# Substitutions in a minibinder against a phage protein

An arginine ends the chain of the target, a phage protein from bacteria, offering both a positive charge to pair with and a long side chain to rest against. Facing it is a 70-residue minibinder with four helices.

Target sequence, possibly one domain of the protein: MAAKTVTIESKDYVFNTLKEAQKYYDTIVKELYDAKLTLTTGQDLEDLKWIYTTYCNHTNYNVDRLKEFDIVGFKGISTVRQNGGQYIPTKCCAVIFSDGTEEEFFTDKAIKEIAIKQNPR

Starting binder: QYNFEEFLEEGSDEAVDFYYWIEHLLDEWKAGGRNPETLAAIRKEFQEEVNEFSEEERNFLRNWFPGELQ

Predicted structure:
Amino acid sequence: MAAKTVTIESKDYVFNTLKEAQKYYDTIVKELYDAKLTLTTGQDLEDLKWIYTTYCNHTNYNVDRLKEFDIVGFKGISTVRQNGGQYIPTKCCAVIFSDGTEEEFFTDKAIKEIAIKQNPR
Amino acid sequence: QYNFEEFLEEGSDEAVDFYYWIEHLLDEWKAGGRNPETLAAIRKEFQEEVNEFSEEERNFLRNWFPGELQ
Repeated sequence: MAAKTVTIESKDYVFNTLKEAQKYYDTIVKELYDAKLTLTTGQDLEDLKWIYTTYCNHTNYNVDRLKEFDIVGFKGISTVRQNGGQYIPTKCCAVIFSDGTEEEFFTDKAIKEIAIKQNPR
Repeated sequence: QYNFEEFLEEGSDEAVDFYYWIEHLLDEWKAGGRNPETLAAIRKEFQEEVNEFSEEERNFLRNWFPGELQ
């Protein structure tokens, strides 16, 4: 069976596999975390905005908030991911809205949901 | 034995794709009211496919997901 591809429309680019797409954006998030930077310009910003917005529309999550507020940036944060009875510290993205609020954003889950929609089983 | 980050980085593309597919099905199952027939179908798919992966991948998948899938 052919590998499941992931198209990132903002980038005009097709990743050959889900894992490659996830790794690309996870690397960006980890770099932002390590450097203590907020991403506010450039292609990486446009990609993360597209990923977040597409995920929200595909899953009907936060769609009203996207109507009221703009996404102004992304940063890396520490969080905890739950596994059964275990809490695993991890680095993830945070989306920053024009009202100054922030929210956890798991890029791997978002890209997975995009990939599932692009490649129906 | 893989931890979560090792599995995502070092696991095969097929195993990582399968992990996220099962996660997706379980999320839908929970949102849909936890229908036992739906869970049984997910369990069947999990059991049929998990054995195709390496020992390290199988161990991670069986330990990560609930025992109800076993």

All structures here are predicted, and every binding outcome is computed from their interfaces rather than measured.

At the start, binder helix 2 lies against target residues including L18, K112, I116 and that arginine, R121. Helices 1 and 4 reach the strands carrying target R81, N83 and I88. Each variant is made from the best design so far and compared with it, and all substitutions are in the binder.

## D to Y at position 13, Y to P at 20, E to Q at 23

Q: What do these helix 2 substitutions do together?

A: Predicted binding is weaker. Binder D13 lay against target T17 and K19, Y20 hydrogen-bonded to target D108, and E23 paired with target K112. The variant cannot be placed reliably. Proline may distort the helix and glutamine removes a charge, but their effects cannot be separated.

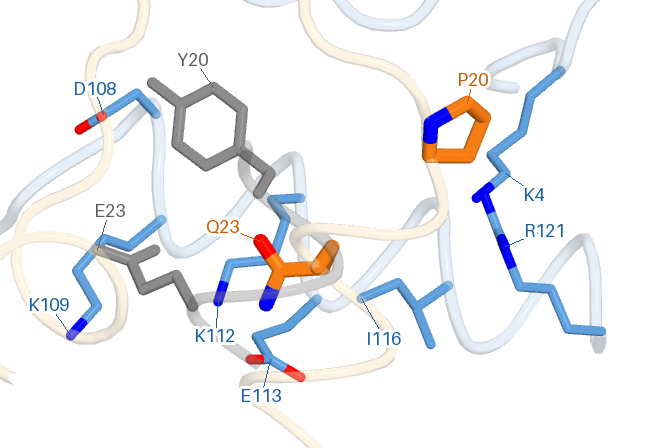
Y to P at position 20 and E to Q at 23 on the earlier pose, old side chains gray and new orange, with target residues including D108 and K112 blue. Dashes in these pictures mark polar contacts in a single prediction; the discussion ignores those that don't recur across predictions.

## G to A at position 11, W to Y at 21

Q: How do an alanine in the loop and a smaller ring on helix 2 fare?

A: The variant ranks lower. The backbone of binder G11 bonded to target K19, and W21 rested on target I116 and R121. The new pose is uncertain; either reduced loop flexibility or reduced ring surface could be responsible.

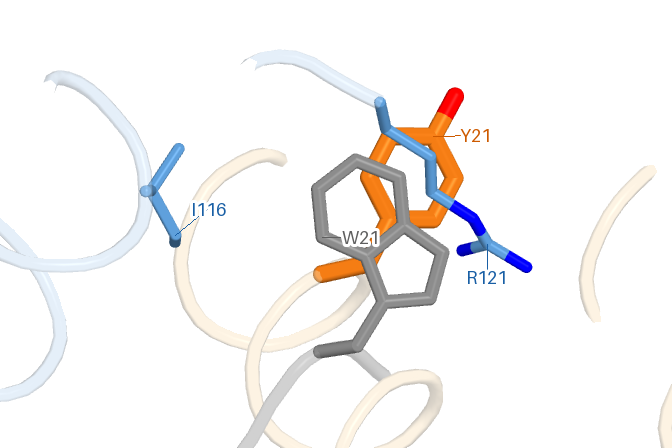
W to Y at position 21, beside target I116 and R121.

## L to K at position 8, D to N at 13, D to L at 27

Q: What follows from making helices 1 and 2 less negative?

A: Computed binding goes down. Binder L8 only grazed target K19, as D27 did target K112, while D13 touched target T17 and K19. Removing acids near lysines may be unfavorable, but no dependable pose shows which substitution matters.

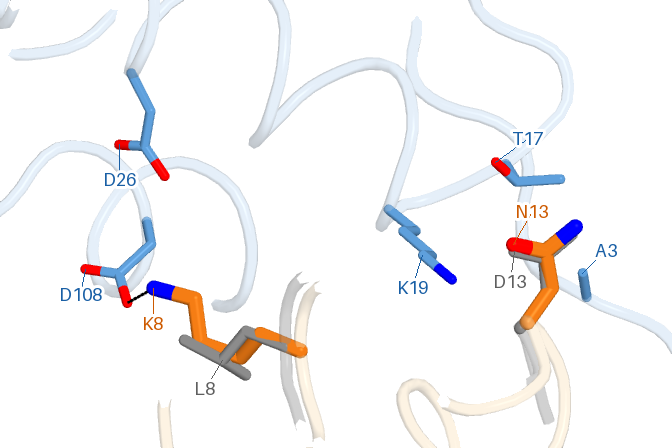
D to N at position 13 and L to K at 8, with target T17, K19 and D108.

## D to T at position 13

Q: Does a neutral threonine early in helix 2 change anything?

A: Predicted binding is about the same, and the starting design stays. Whether threonine keeps the aspartate's contacts with target T17 and K19 is unresolved, but the charge seems dispensable.

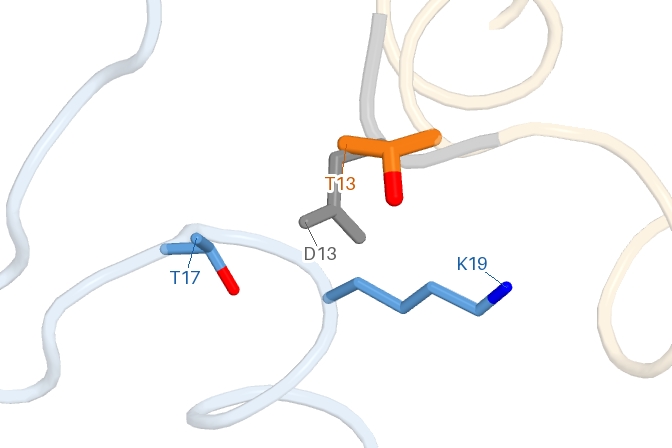
D to T at position 13, beside target T17 and K19.

## W to Y at position 21, H to S at 24, E to Q at 37

Q: What happens when helix 2 side chains shrink and helix 3 loses an acid?

A: The predicted effect is negative. Binder W21 and H24 both covered target I116, and H24 hydrogen-bonded to target E113; binder E37 had no consistent partner. Smaller residues may leave this patch exposed, though their placement is uncertain.

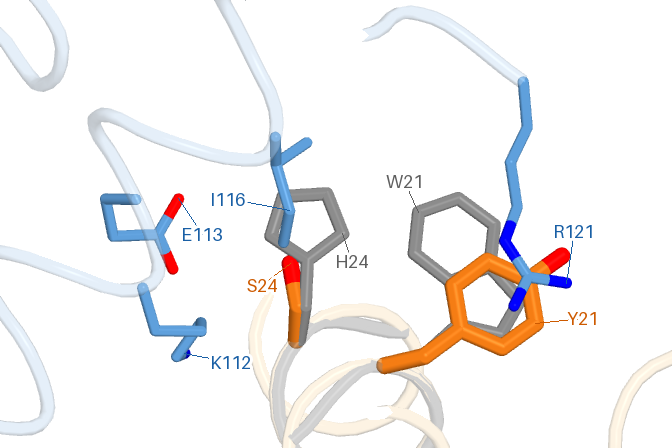
H to S at position 24 and W to Y at 21 on the earlier pose, with target E113, I116 and R121.

## D to E at position 17, E to Q at 49

Q: How does a longer acid on helix 2 combine with an amide on helix 3?

A: Predicted binding is stronger, and both substitutions are kept. Binder D17 formed salt bridges with target K4 and R121. E17 instead lies against target A3, K4 and L18 and hydrogen-bonds to that lysine's backbone. Target R121 loses its faint contact with binder position 49 and its bridge to binder E45. Glutamate's extra reach plausibly helps, although it is not tested alone.

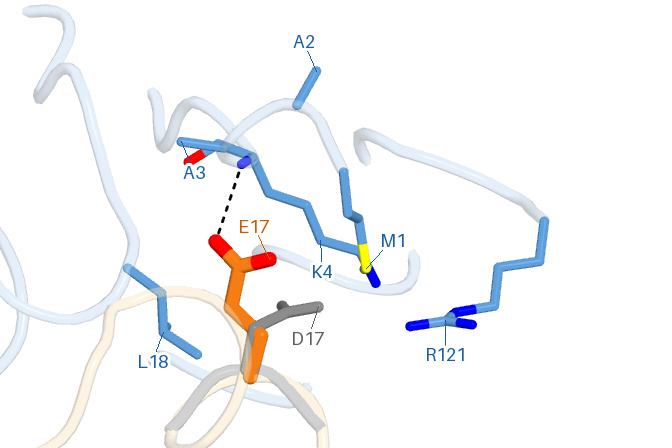
D to E at position 17, with target A3, K4, L18 and R121.

## E to R at position 9, Y to I at 20, E to D at 23

Q: What comes of reversing a helix 1 charge while shortening helix 2 side chains?

A: This is predicted to weaken binding. In the best design so far, binder E9 pairs with target K23, E23 with target R81, K109 and K112, and Y20 bonds to target D108. The variant has no clear pose, and each substitution could disturb these interactions.

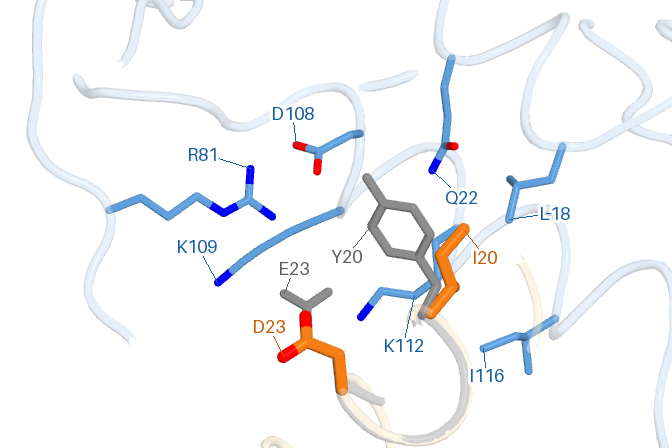
Y to I at position 20 and E to D at 23 on the earlier pose, with target D108, K109 and K112.

## G to A at position 11

Q: What does the loop alanine do alone?

A: It ranks lower. Binder A11 keeps glycine's backbone bond to target K19, and binder D13 gains a salt bridge to that lysine. However, binder E17 loses its bond to the target K4 backbone, suggesting that a small loop adjustment carries into helix 2.

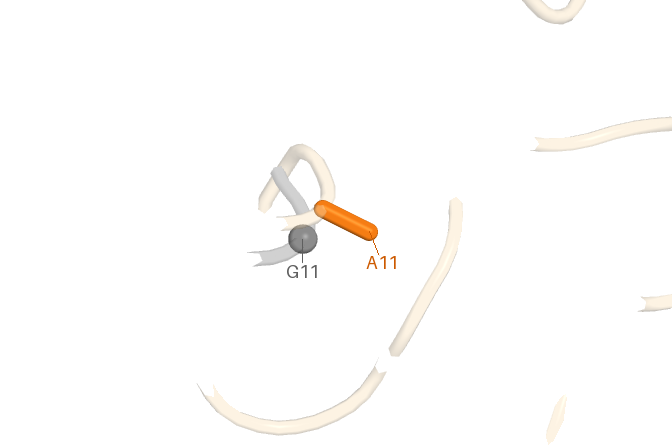
G to A at position 11, with no target residue close enough to draw.

## Y to T at position 20

Q: Can threonine, which also has a hydroxyl, replace this helix 2 tyrosine?

A: Predicted binding is far weaker. Binder Y20 fitted among target L18, Q22, D108 and K112, hydrogen-bonding to the aspartate. No reliable pose emerges, but threonine is probably too short to do the same.

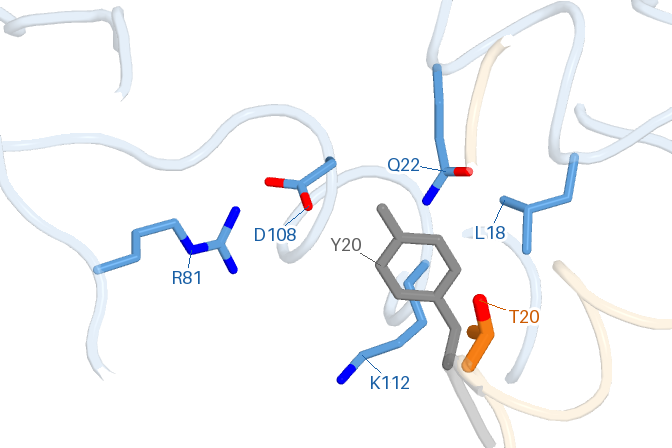
Y to T at position 20, among target L18, Q22, D108 and K112.

## E to P at position 10, D to W at 13, Y to D at 20

Q: How does this combination across helices 1 and 2 rank?

A: It ranks far lower, with its placement unresolved. Binder E10 brushed target K19, and D13 touched target T17. Aspartate at position 20 removes the ring and could repel target D108, though the proline and bulky tryptophan may also contribute.

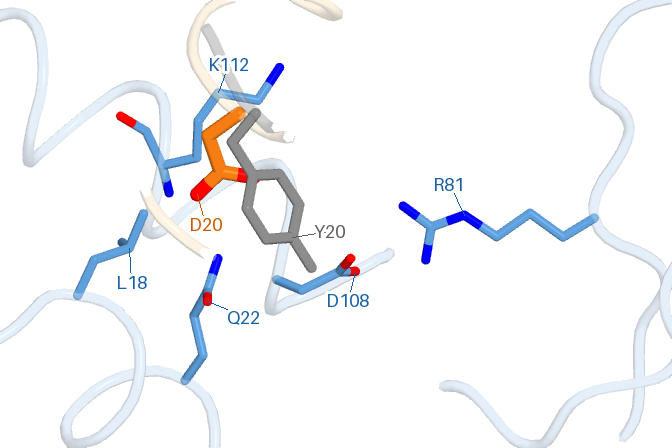
Y to D at position 20 on the earlier pose, with target L18, D108 and K112.

## H to R at position 24

Q: Does a long, positive side chain suit this helix 2 position?

A: Computed binding goes down sharply. Binder H24 hydrogen-bonded to target E113 and rested against target I116. Arginine could in principle pair with that glutamate, yet it yields no trustworthy pose. It may be too long, or repelled by target K112.

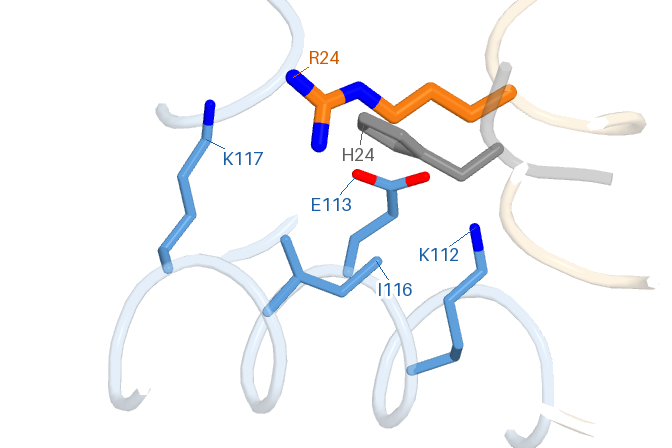
H to R at position 24, with target K112, E113 and I116.

## F to L at position 4, E to Q at 48, P to A at 66

Q: What results from these substitutions in helices 1, 3 and 4?

A: Predicted binding is much stronger, and all three carry forward. Binder F4 leaned on target R81, whereas L4 sits against target N83 and I88. Binder position 48 has no regular partner either way, and A66 loses proline's slight touch on target N83.

The whole binder shifts. Its Y19 and Y20 gain hydrogen bonds to target N83 and Q22, respectively, and its D27 pairs with target K109. Binder E9 loses its bridge to target K23, and binder G11 and E17 lose their bonds to target K19 and K4. Leucine may let the binder settle better against the strands, but no substitution can take the credit alone.

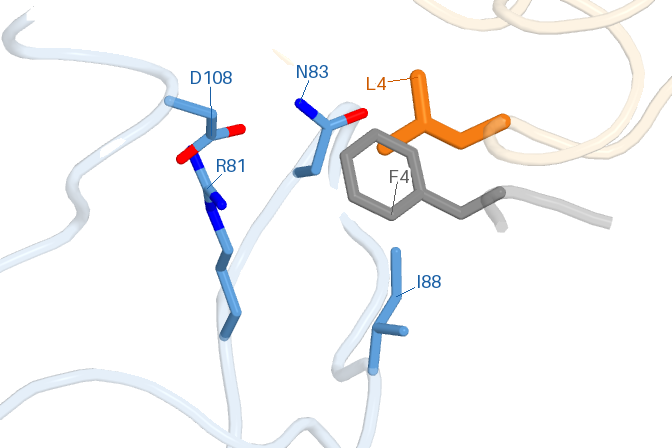
F to L at position 4, with target R81, N83 and I88.

## Y to S at position 19, W to E at 21, W to L at 64

Q: What is the effect of replacing these aromatics in helices 2 and 4?

A: The predicted effect is strongly negative. Binder Y19 bonded to target N83, W21 covered target I116 and R121, and W64 lay on target N83 and G84. The replacements cannot be located with confidence, but lost packing surface is a likely cause.

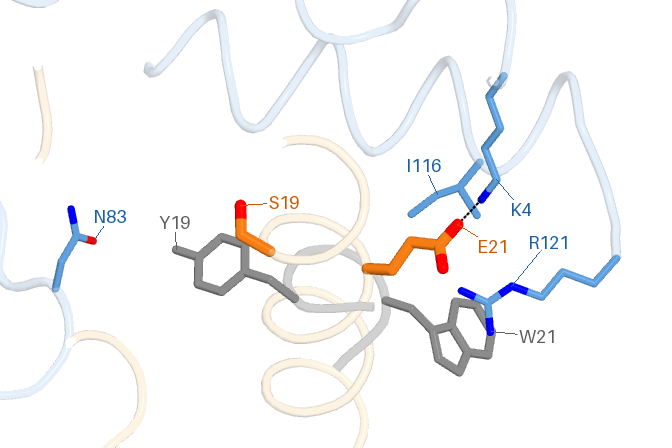
W to E at position 21 and Y to S at 19, with target N83, I116 and R121.

## H to E at position 24

Q: How does an acid fare in place of the histidine?

A: It ranks much lower and finds no convincing pose. Glutamate would put a negative charge beside target E113, histidine's hydrogen-bond partner. Since arginine also ranks far lower, histidine's compact shape and bonding probably matter beyond charge alone.

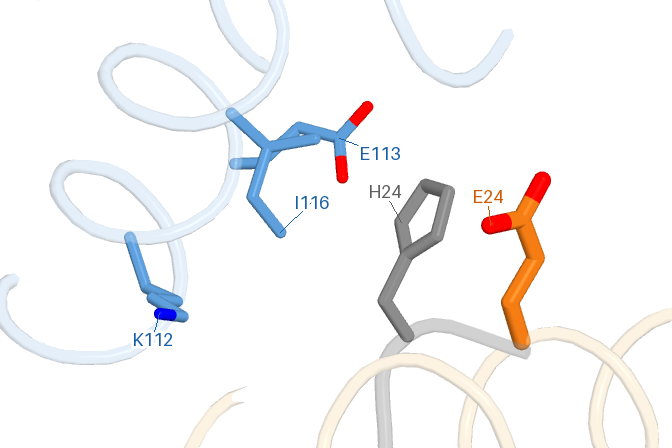
H to E at position 24, with target K112, E113 and I116.

## E to W at position 5, F to Y at 7, W to Y at 21

Q: What does a different set of rings on helices 1 and 2 do?

A: It is predicted to weaken binding greatly, leaving the pose uncertain. Binder E5 and F7 made no lasting target contact, so reduced coverage of target I116 and R121 by position 21 is one explanation. The other substitutions could also disturb the binder's fold.

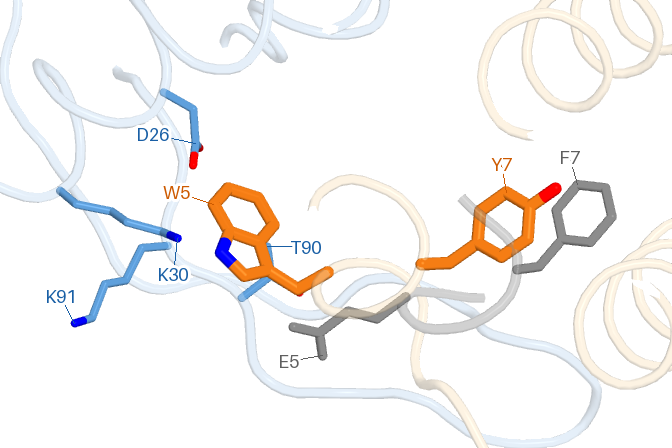
E to W at position 5 and F to Y at 7, with target D26, K30, T90 and K91.

## Y to R at position 20

Q: Can another long hydrogen-bond donor stand in for tyrosine?

A: Computed binding goes down steeply. In the best design so far, binder Y20 lies against target L18 and K112 and bonds to target Q22. Arginine's contacts are unresolved, but like the other replacements here it lacks an aromatic ring, which this spot appears to favor.

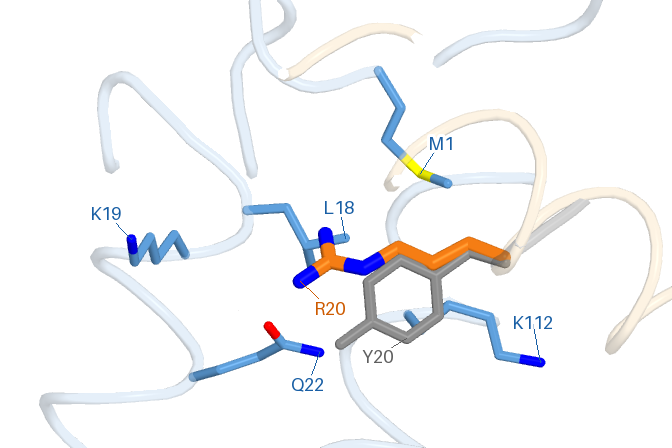
Y to R at position 20 on the earlier pose, with target L18, Q22 and K112.

## W to Y at position 21, H to E at 24, N to A at 63

Q: How do these helix 2 substitutions behave alongside an alanine in helix 4?

A: Predicted binding is far weaker, with no settled pose. Binder W21 and H24 shared target I116, while N63 only skimmed target G84. Glutamate at position 24 causes a large drop alone, so it could account for this one.

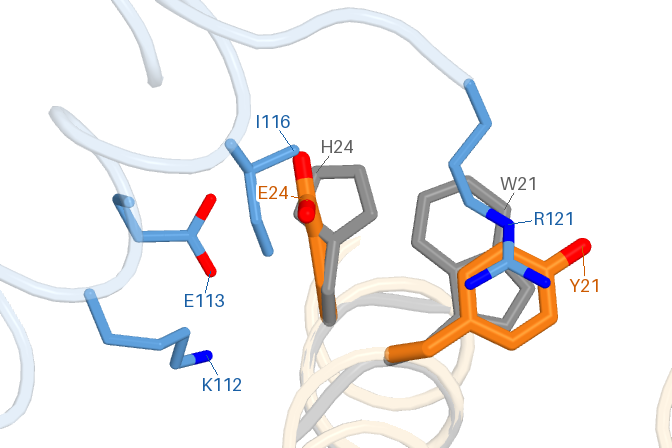
H to E at position 24 and W to Y at 21 on the earlier pose, with target E113, I116 and R121.

## L to K at position 8

Q: What does this helix 1 lysine do by itself?

A: It ranks higher and is kept. Leucine scarcely reached target K19, whereas lysine forms a salt bridge with target D108, despite the positive target R81 nearby. Binder E5 and E9 gain bridges to target K30 and K23, and G11 regains its bond to target K19, while Y20 loses its bond to target Q22.

The new pairings seem to outweigh the repulsion. This lysine appeared earlier in a lower-ranking variant, but with other substitutions and a different parent design.

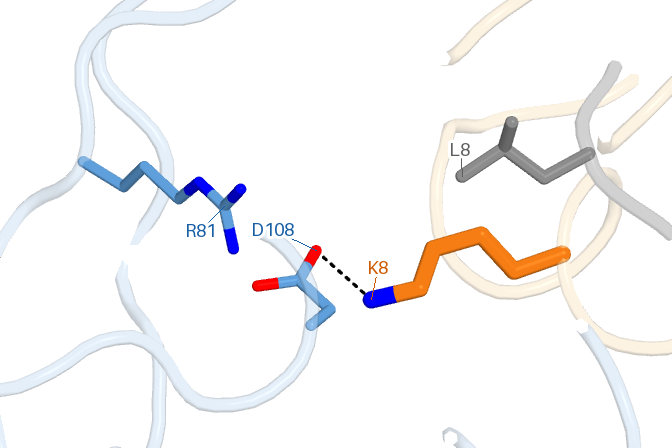
L to K at position 8, with target R81 and D108.

## V to K at position 16

Q: And what does a lysine on helix 2 do?

A: The predicted effect is large and negative. Binder V16 lightly touched target K19 and Q22. Lysine may crowd that space or repel target K19, though no reliable pose confirms either idea.

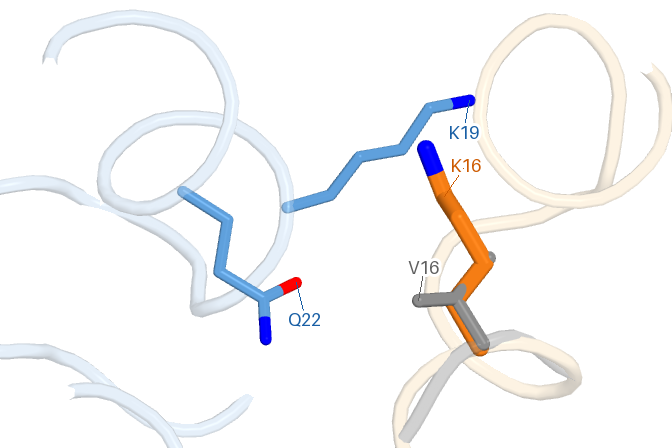
V to K at position 16 on the earlier pose, with target K19 and Q22.

## The final design and what the target wants

The best design overall ranks far higher than the start, and its interface is predicted with confidence. It carries F to L at position 4, L to K at 8, D to E at 17, E to Q at 48 and 49, and P to A at 66.

Final binder: QYNLEEFKEEGSDEAVEFYYWIEHLLDEWKAGGRNPETLAAIRKEFQQQVNEFSEEERNFLRNWFAGELQ

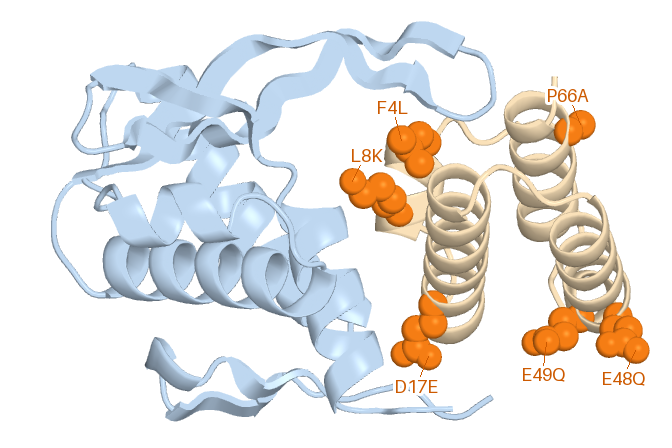
The final complex, with the target pale blue, the binder pale orange and side chains that differ from the start as orange spheres.

The predictions favor a helix 2 built around rings. The clearest evidence is for binder Y20, which fits among target L18, Q22, D108 and K112, and binder H24, which bonds to target E113 and covers target I116. A large aromatic at binder position 21 also appears useful, although W21 is never replaced alone.

Around this core, the predictions favor charges with a partner in reach: binder K8 by target D108, binder E23 and D27 by target K109 and K112, and binder E5 and E9 by target K30 and K23. Glycine is preferred to alanine at binder position 11. Binder E17, which again reaches the target K4 backbone in the final model, and binder L4, against target N83, are supported only as parts of combinations.

The predictions argue against non-aromatic residues at binder position 20, arginine or glutamate at 24, and lysine at 16.